# Changing a minibinder against HPr, trial by trial

The target was a phosphotransferase system HPr family protein from Desulfomonile tiedjei: MILNYELLETKLTVSNELGLHARVATMMVQAMQNYSSQVTLVKDGVEVDARSVLGLLLLAATPGCEITVRAYGPDSEQAIQEISRLIQNEEPEKG

The starting design was a helical, 90-residue minibinder: SEEEYEEFVDNLTDEELDRIVDERFEKYRKKNPGVDPEKYARDRREFKKILKKLKNSSSPEAREMLREIIRDIREDPEEFDEFLREALKQ

A model of the two together, with the target as the first chain:
Amino acid sequence: MILNYELLETKLTVSNELGLHARVATMMVQAMQNYSSQVTLVKDGVEVDARSVLGLLLLAATPGCEITVRAYGPDSEQAIQEISRLIQNEEPEKG
Amino acid sequence: SEEEYEEFVDNLTDEELDRIVDERFEKYRKKNPGVDPEKYARDRREFKKILKKLKNSSSPEAREMLREIIRDIREDPEEFDEFLREALKQ
Repeated sequence: MILNYELLETKLTVSNELGLHARVATMMVQAMQNYSSQVTLVKDGVEVDARSVLGLLLLAATPGCEITVRAYGPDSEQAIQEISRLIQNEEPEKG
Repeated sequence: SEEEYEEFVDNLTDEELDRIVDERFEKYRKKNPGVDPEKYARDRREFKKILKKLKNSSSPEAREMLREIIRDIREDPEEFDEFLREALKQ
């Protein structure tokens, strides 16, 4: 049985206060452990793996910038939704 | 003061940033001697590139991001060790 997945691509605006900084990058890599899809982020022609915390920082995605998220796999829609939550919120909800 | 800290970071040279990264990565390696030497060297080099990219940006937001990273390095919170662990695990 061969499974074909659709490449999902969406543009998101980074709206959290400090952008894709070390804490958000760490949370994103940890969150991606729950997904099987291949996920990359693109900014200004630079494409990085969403599972690479240093790659995420390399984007230098500051507040107000636009990034493109590309996801391919069985749970790509859910992976994109989680990325959207992380870059549009300051922190995960606490207690 | 916070103003003195901001001026300190804003005036760091590329060489001073490299030294800050070298010292922080060495501190991590001493606590974690099992880290892969090739990944350690690669990640250290990449982190230096990131800091210089932020330093050389004209964006006020990039300067804030650099200041927060340097603050994390200097204050050494457990949160930053988690960041390095994730980087060097990959």

The binder's third, fourth and fifth helices lay against the target's nonpolar V53, L54, L57 and L58, the neighbouring L18 to R23 stretch, and Q30. All structures and outcomes here were computed, not measured. Each trial changed the binder and was compared with the incumbent, the best design up to that point.

## Trial 1: I50V and Q90V

Binder I50, in helix 3, rested on target L54, L57 and L58. The terminal Q90 touched target S52 and hydrogen-bonded to the backbone of R51. With I50V and Q90V, predicted binding came out weaker than for the incumbent.

The variant could not be placed reliably on the target. Valine is shorter than isoleucine and lacks glutamine's hydrogen-bonding amide, so either change could have contributed.

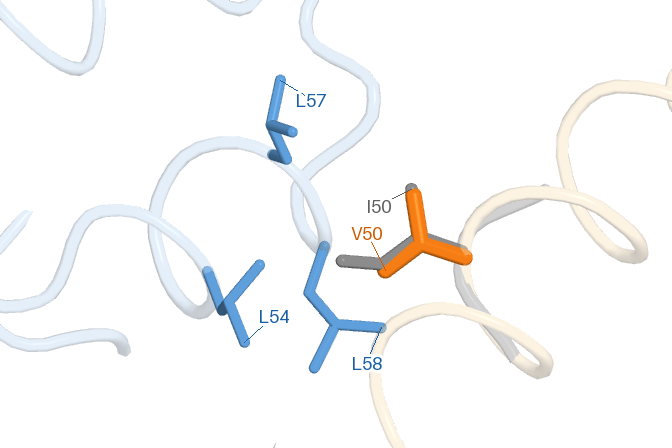
I50V near target L54, L57 and L58, with the variant laid onto the earlier pose, the old side chain gray, the new one orange and target residues blue. These views use one predicted model apiece and draw its polar contacts as dashes; the text goes by what most predictions agree on, which may be fewer bonds.

## Trial 2: F83S

Binder F83, in helix 5, nestled against target A22, V53, L54 and L57. For F83S, the computed call was worse.

No dependable binding arrangement emerged. A small, polar serine probably left uncovered the hydrophobic surface that the ring had buried.

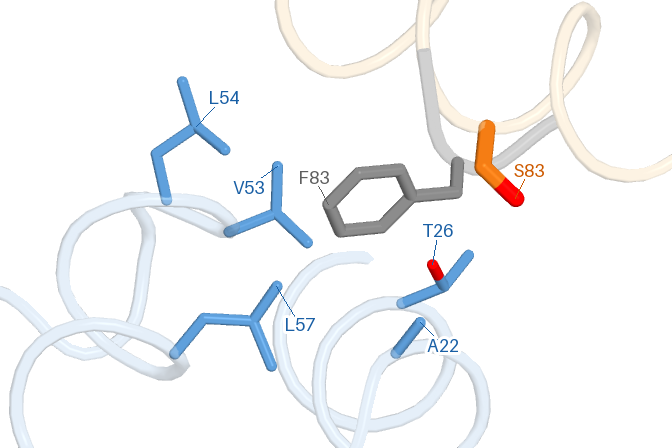
F83S near target A22, V53, L54 and L57, with the variant laid onto the earlier pose.

## Trial 3: F47L and M65H

Binder F47, in helix 3, touched target L54, while M65, in helix 4, met G19, H21 and T62. According to the prediction, the F47L and M65H variant bound about as well as the incumbent.

L47 only grazed target L54 and L57. H65 lay against L57 and A60 and hydrogen-bonded to the L57 backbone. Gains and losses may have cancelled, and neither change was kept.

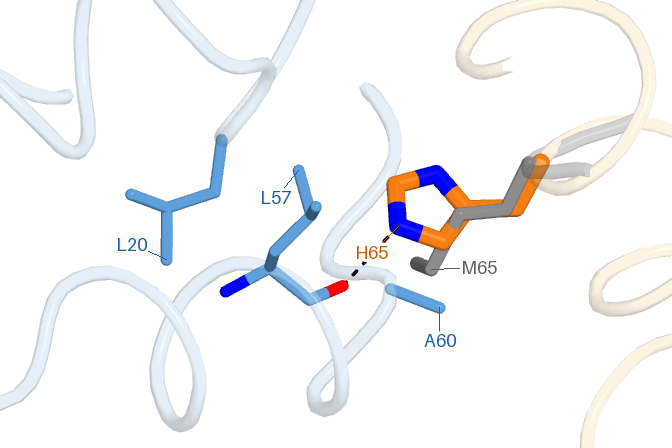
M65H near target L20, L57 and A60, with the old binder laid onto the new pose.

## Trial 4: L54E and E82D

The binder's own L54, in helix 3, brushed target A60, and its E82, in helix 5, hydrogen-bonded to target Q30. L54E and E82D together gave what was likely a poorer binder, by prediction.

Its position on the target was uncertain. Burying a carboxylate beside nonpolar residues is costly, which made L54E a plausible cause, although this trial could not separate the changes.

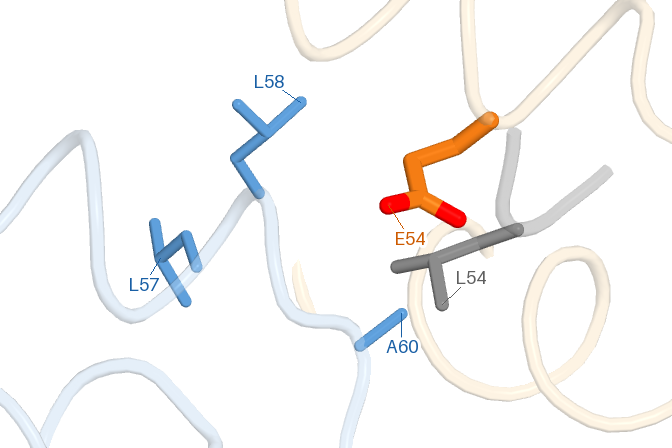
L54E near target L57, L58 and A60.

## Trial 5: I69N and E78D

Neither I69, in binder helix 4, nor E78, in helix 5, touched the target consistently. The variant with I69N and E78D was modelled as a stronger binder than the incumbent, and replaced it.

N69 hydrogen-bonded to the backbone of target A22, and binder M65 gained contact with target L20. D78 made no lasting contact. An amide can satisfy a backbone polar group as isoleucine cannot, a possible explanation, but N69 was not tested alone.

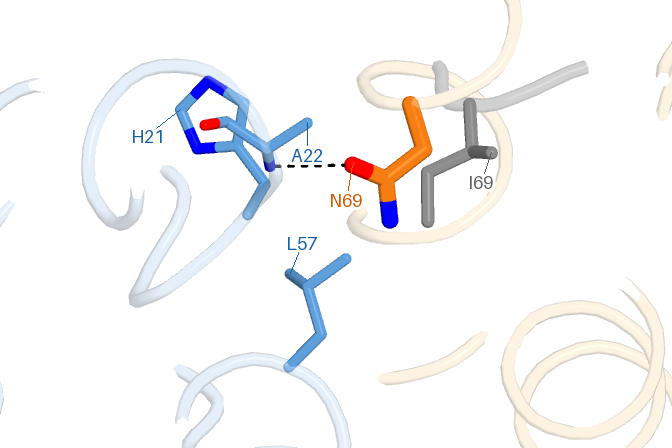
I69N near target H21, A22 and L57.

## Trial 6: Y5F and L54F

Binder Y5, in helix 1, had no regular target contact, and binder L54 only skimmed target A60. With Y5F and L54F, predicted binding came out stronger, and both changes were carried forward.

F54 settled against target L57 and A60, while F5 stayed out of the interface. The broad ring probably reached nonpolar surface that leucine had missed, though an indirect effect of Y5F remained possible.

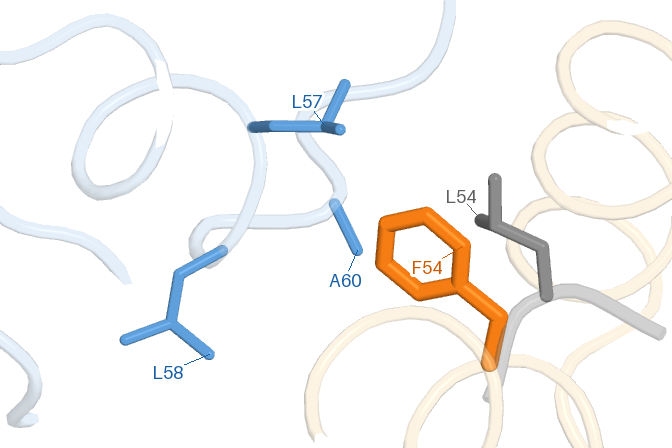
L54F near target L57, L58 and A60.

## Trial 7: E86V

Binder E86, in helix 5, hydrogen-bonded to target Q30 and leaned on Q30 and V53. The computed call on E86V was better, making it the incumbent.

V86 touched target T26, V29, Q30 and V53, although binder F54 lost its contact with L57. A hydrogen bond is not always worth keeping: covering this partly nonpolar helical surface with a compact, uncharged side chain apparently mattered more.

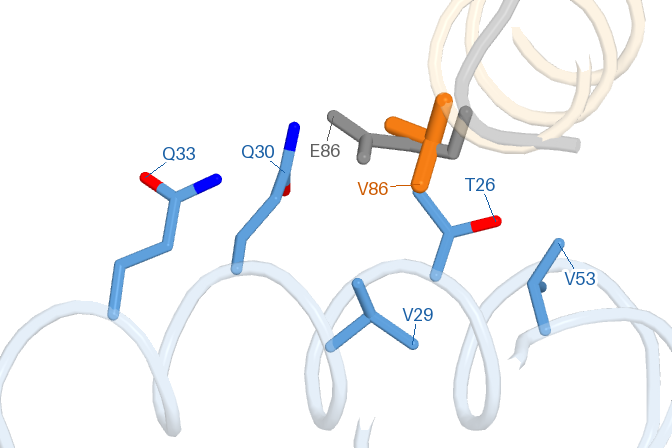
E86V near target T26, V29, Q30 and V53.

## Trial 8: I50V

In this incumbent, binder I50 sat against target L54 and L58. According to the prediction, the I50V variant bound less well, so isoleucine stayed.

V50 touched L57 and L58, and both it and binder E46 lost contact with target L54. Binder K53 gained a hydrogen bond to the target's L58 backbone, and binder E61 reached target P63, but these did not compensate. Isoleucine's extra carbon seemed to help fill the leucine patch, consistent with trial 1.

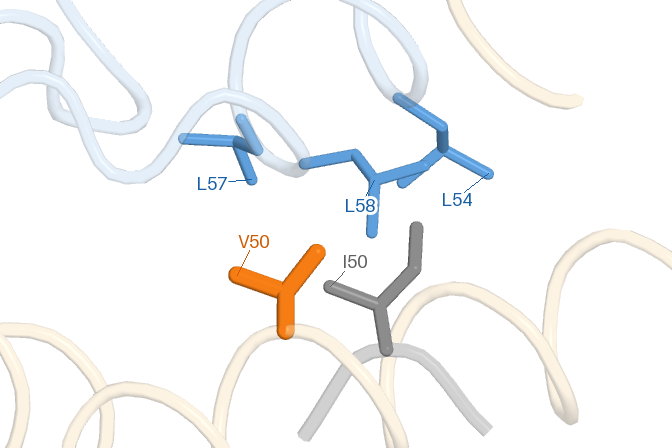
I50V near target L54, L57 and L58.

## Trial 9: F54M

Binder F54 now lay on target L58 and A60. F54M in the binder was predicted to be a likely step down from the incumbent, and was discarded.

M54 made only glancing contact with target L57, and binder M65 lost target H21. Hydrophobicity alone seemed insufficient here: flexible methionine, like the original leucine, made less contact than the rigid ring.

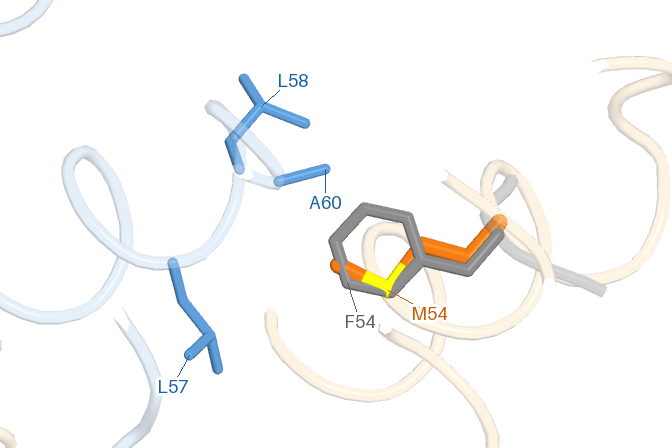
F54M near target L57, L58 and A60.

## Trial 10: A62I and E68V

In binder helix 4, A62 just reached target A60, and E68 touched target L18. The variant with A62I and E68V was computed to be a stronger binder and became the incumbent.

I62 made fuller contact with A60, V68 covered L18 and H21, and binder D72 gained a hydrogen bond to target H21. Both branched side chains plausibly improved the nonpolar fit along these target loops, but their separate contributions were unknown.

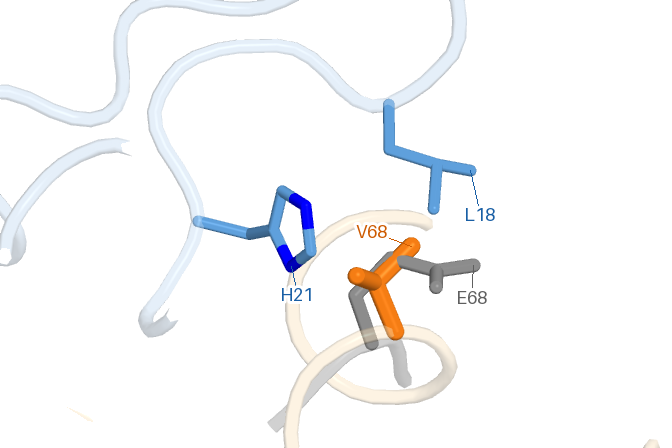
E68V near target L18 and H21.

## Trial 11: F80Q and F83Y

In binder helix 5, F80 touched target A22, and F83 still met A22, V53, L54 and L57. With F80Q and F83Y, predicted binding came out far weaker than for the incumbent.

Q80 made no consistent target contact. Y83 kept the same partners, and binder A87 gained target V53. Losing the ring at 80, burying a hydroxyl at 83, or both could have caused the drop, since keeping the same neighbours does not guarantee compatible chemistry.

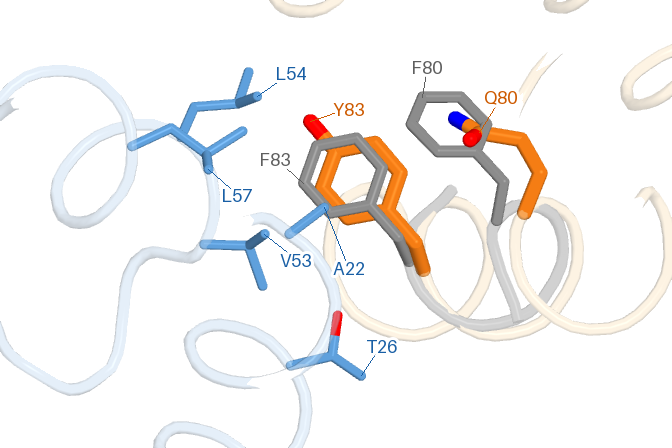
F80Q and F83Y near target A22, V53, L54 and L57.

## Trial 12: E82D

Binder E82 still hydrogen-bonded to target Q30. For E82D alone, the computed call was no real difference, and E82 stayed.

The shorter aspartate lost that bond and merely brushed target T26. The bond therefore seemed dispensable, which pointed toward L54E as the problem in trial 4, albeit in a different background.

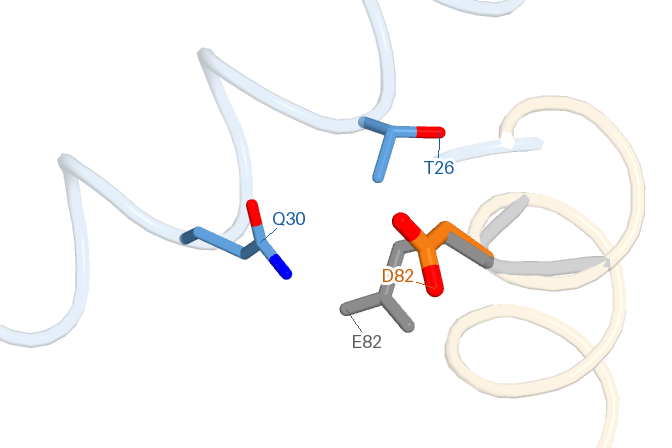
E82D near target T26 and Q30.

## Trial 13: M65F and Q90R

Binder M65 touched target H21 and T62, while Q90 met S52 and hydrogen-bonded to the backbones of R51 and V53. According to the prediction, the M65F and Q90R variant bound much like the incumbent, and it was not kept.

F65 added target L20 and A60, but R90 lost steady contact. Elsewhere, binder D72 bonded to the target's A22 backbone, E82 reached T26, and I50 lost L57. Extra packing may have offset the missing terminal bonds, or neither may have mattered much.

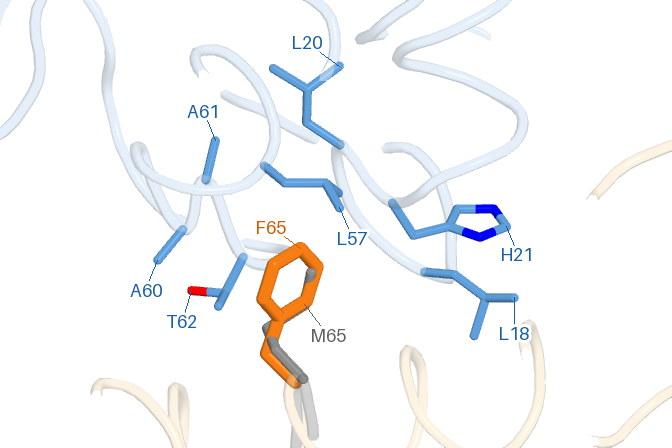
M65F near target L20, H21, A60 and T62.

## Trial 14: F47M and D76N

Binder F47 touched target L54 and L57, and D76, in a binder loop, had no regular target partner. F47M and D76N in the binder were likely on par with the incumbent, by prediction, and were set aside.

M47 kept only L57, and N76 found no partner. Binder N69 gained target L57 as I50 lost it. Position 47 seemed to tolerate a nonaromatic hydrophobic side chain.

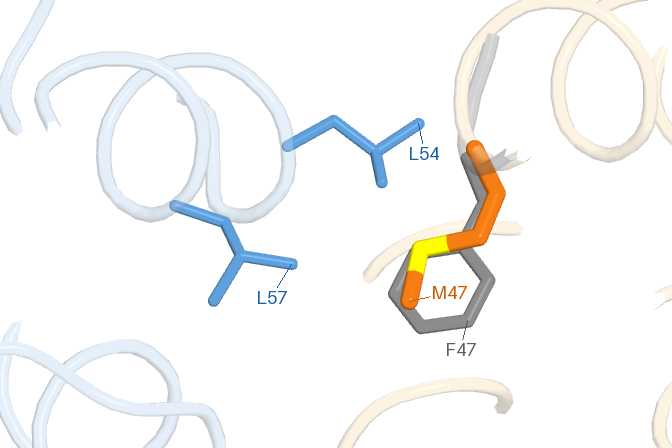
F47M near target L54 and L57.

## Trial 15: E46F

Binder E46, in helix 3, leaned on target L54. As a variant of the incumbent, E46F was expected to bind about equally well, so E46 remained.

F46 touched target L54 and L58, and binder A87 also reached target L54. The added contacts did not explain why the outcome was flat.

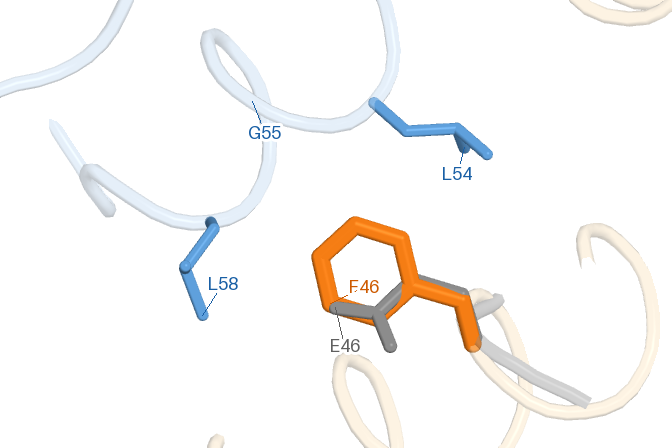
E46F near target L54, G55 and L58.

## Trial 16: F47L and D76E

Binder F47 again started on target L54 and L57, with D76 lacking steady contact. With F47L and D76E, predicted binding came out about equal, and the incumbent stood.

L47 kept only target L54, and E76 had no consistent partner. Binder F54 gained target L57, M65 gained L20, and N69 re-formed its bond to the A22 backbone. Small adjustments nearby may have absorbed the loss of the ring.

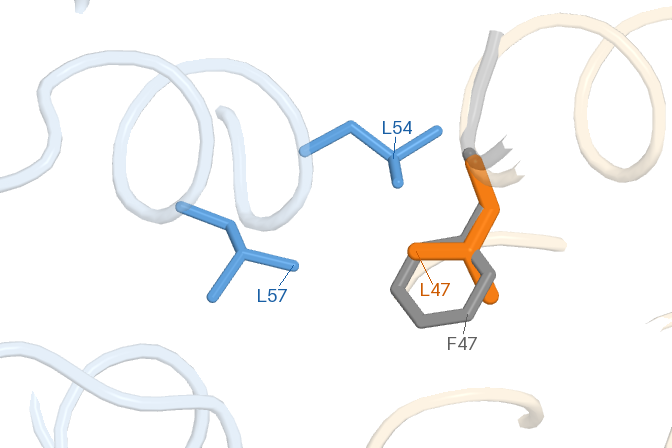
F47L near target L54 and L57.

## The resulting design

The best design overall came from trial 10 and carried Y5F, L54F, A62I, E68V, I69N, E78D and E86V: SEEEFEEFVDNLTDEELDRIVDERFEKYRKKNPGVDPEKYARDRREFKKILKKFKNSSSPEIREMLRVNIRDIREDPDEFDEFLRVALKQ

It was predicted to bind far better than the starting design, with a confidently modelled interface.

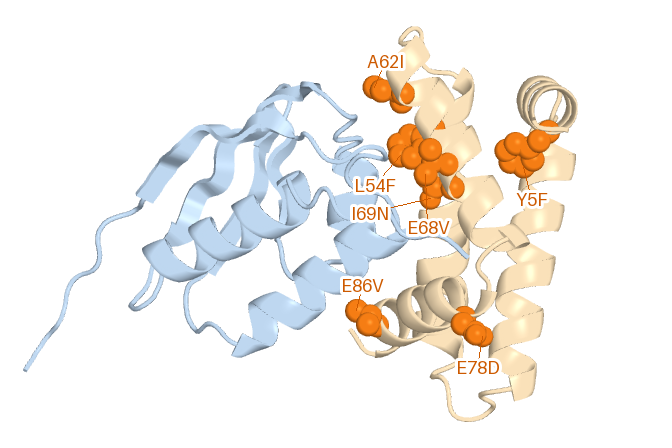
The whole final complex, with the target pale blue, the binder pale orange and side chains that differ from the start as orange spheres.

## What this target wants from a binder

The predictions favored close nonpolar cover of target A22, V53, L54, L57 and L58, supplied chiefly by binder F83 and I50, with F80 alongside. Around that core, they favored an aromatic ring at binder 54 beside target A60, and valine at 86 against target V29, Q30 and V53. The pair I62 and V68 extended this cover along the target's A60 and L18 loops.

Polar contacts bordered the patch: binder E79 formed a salt bridge with target R23, D72 bonded to H21, E82 to Q30, and Q90 to the R51 and V53 backbones. Their value was less certain, since E82's bond appeared dispensable and the salt bridge went untested. N69 arrived in a favored pair, but its backbone bond was absent from the final model.

Binder positions 46, 47, 65 and 76 accepted the alternatives tried, mostly in pairs, without predicted gain. The predictions argued against shortening I50, putting serine at 83, combining F80Q with F83Y, and placing methionine or, probably, a negative charge at binder 54.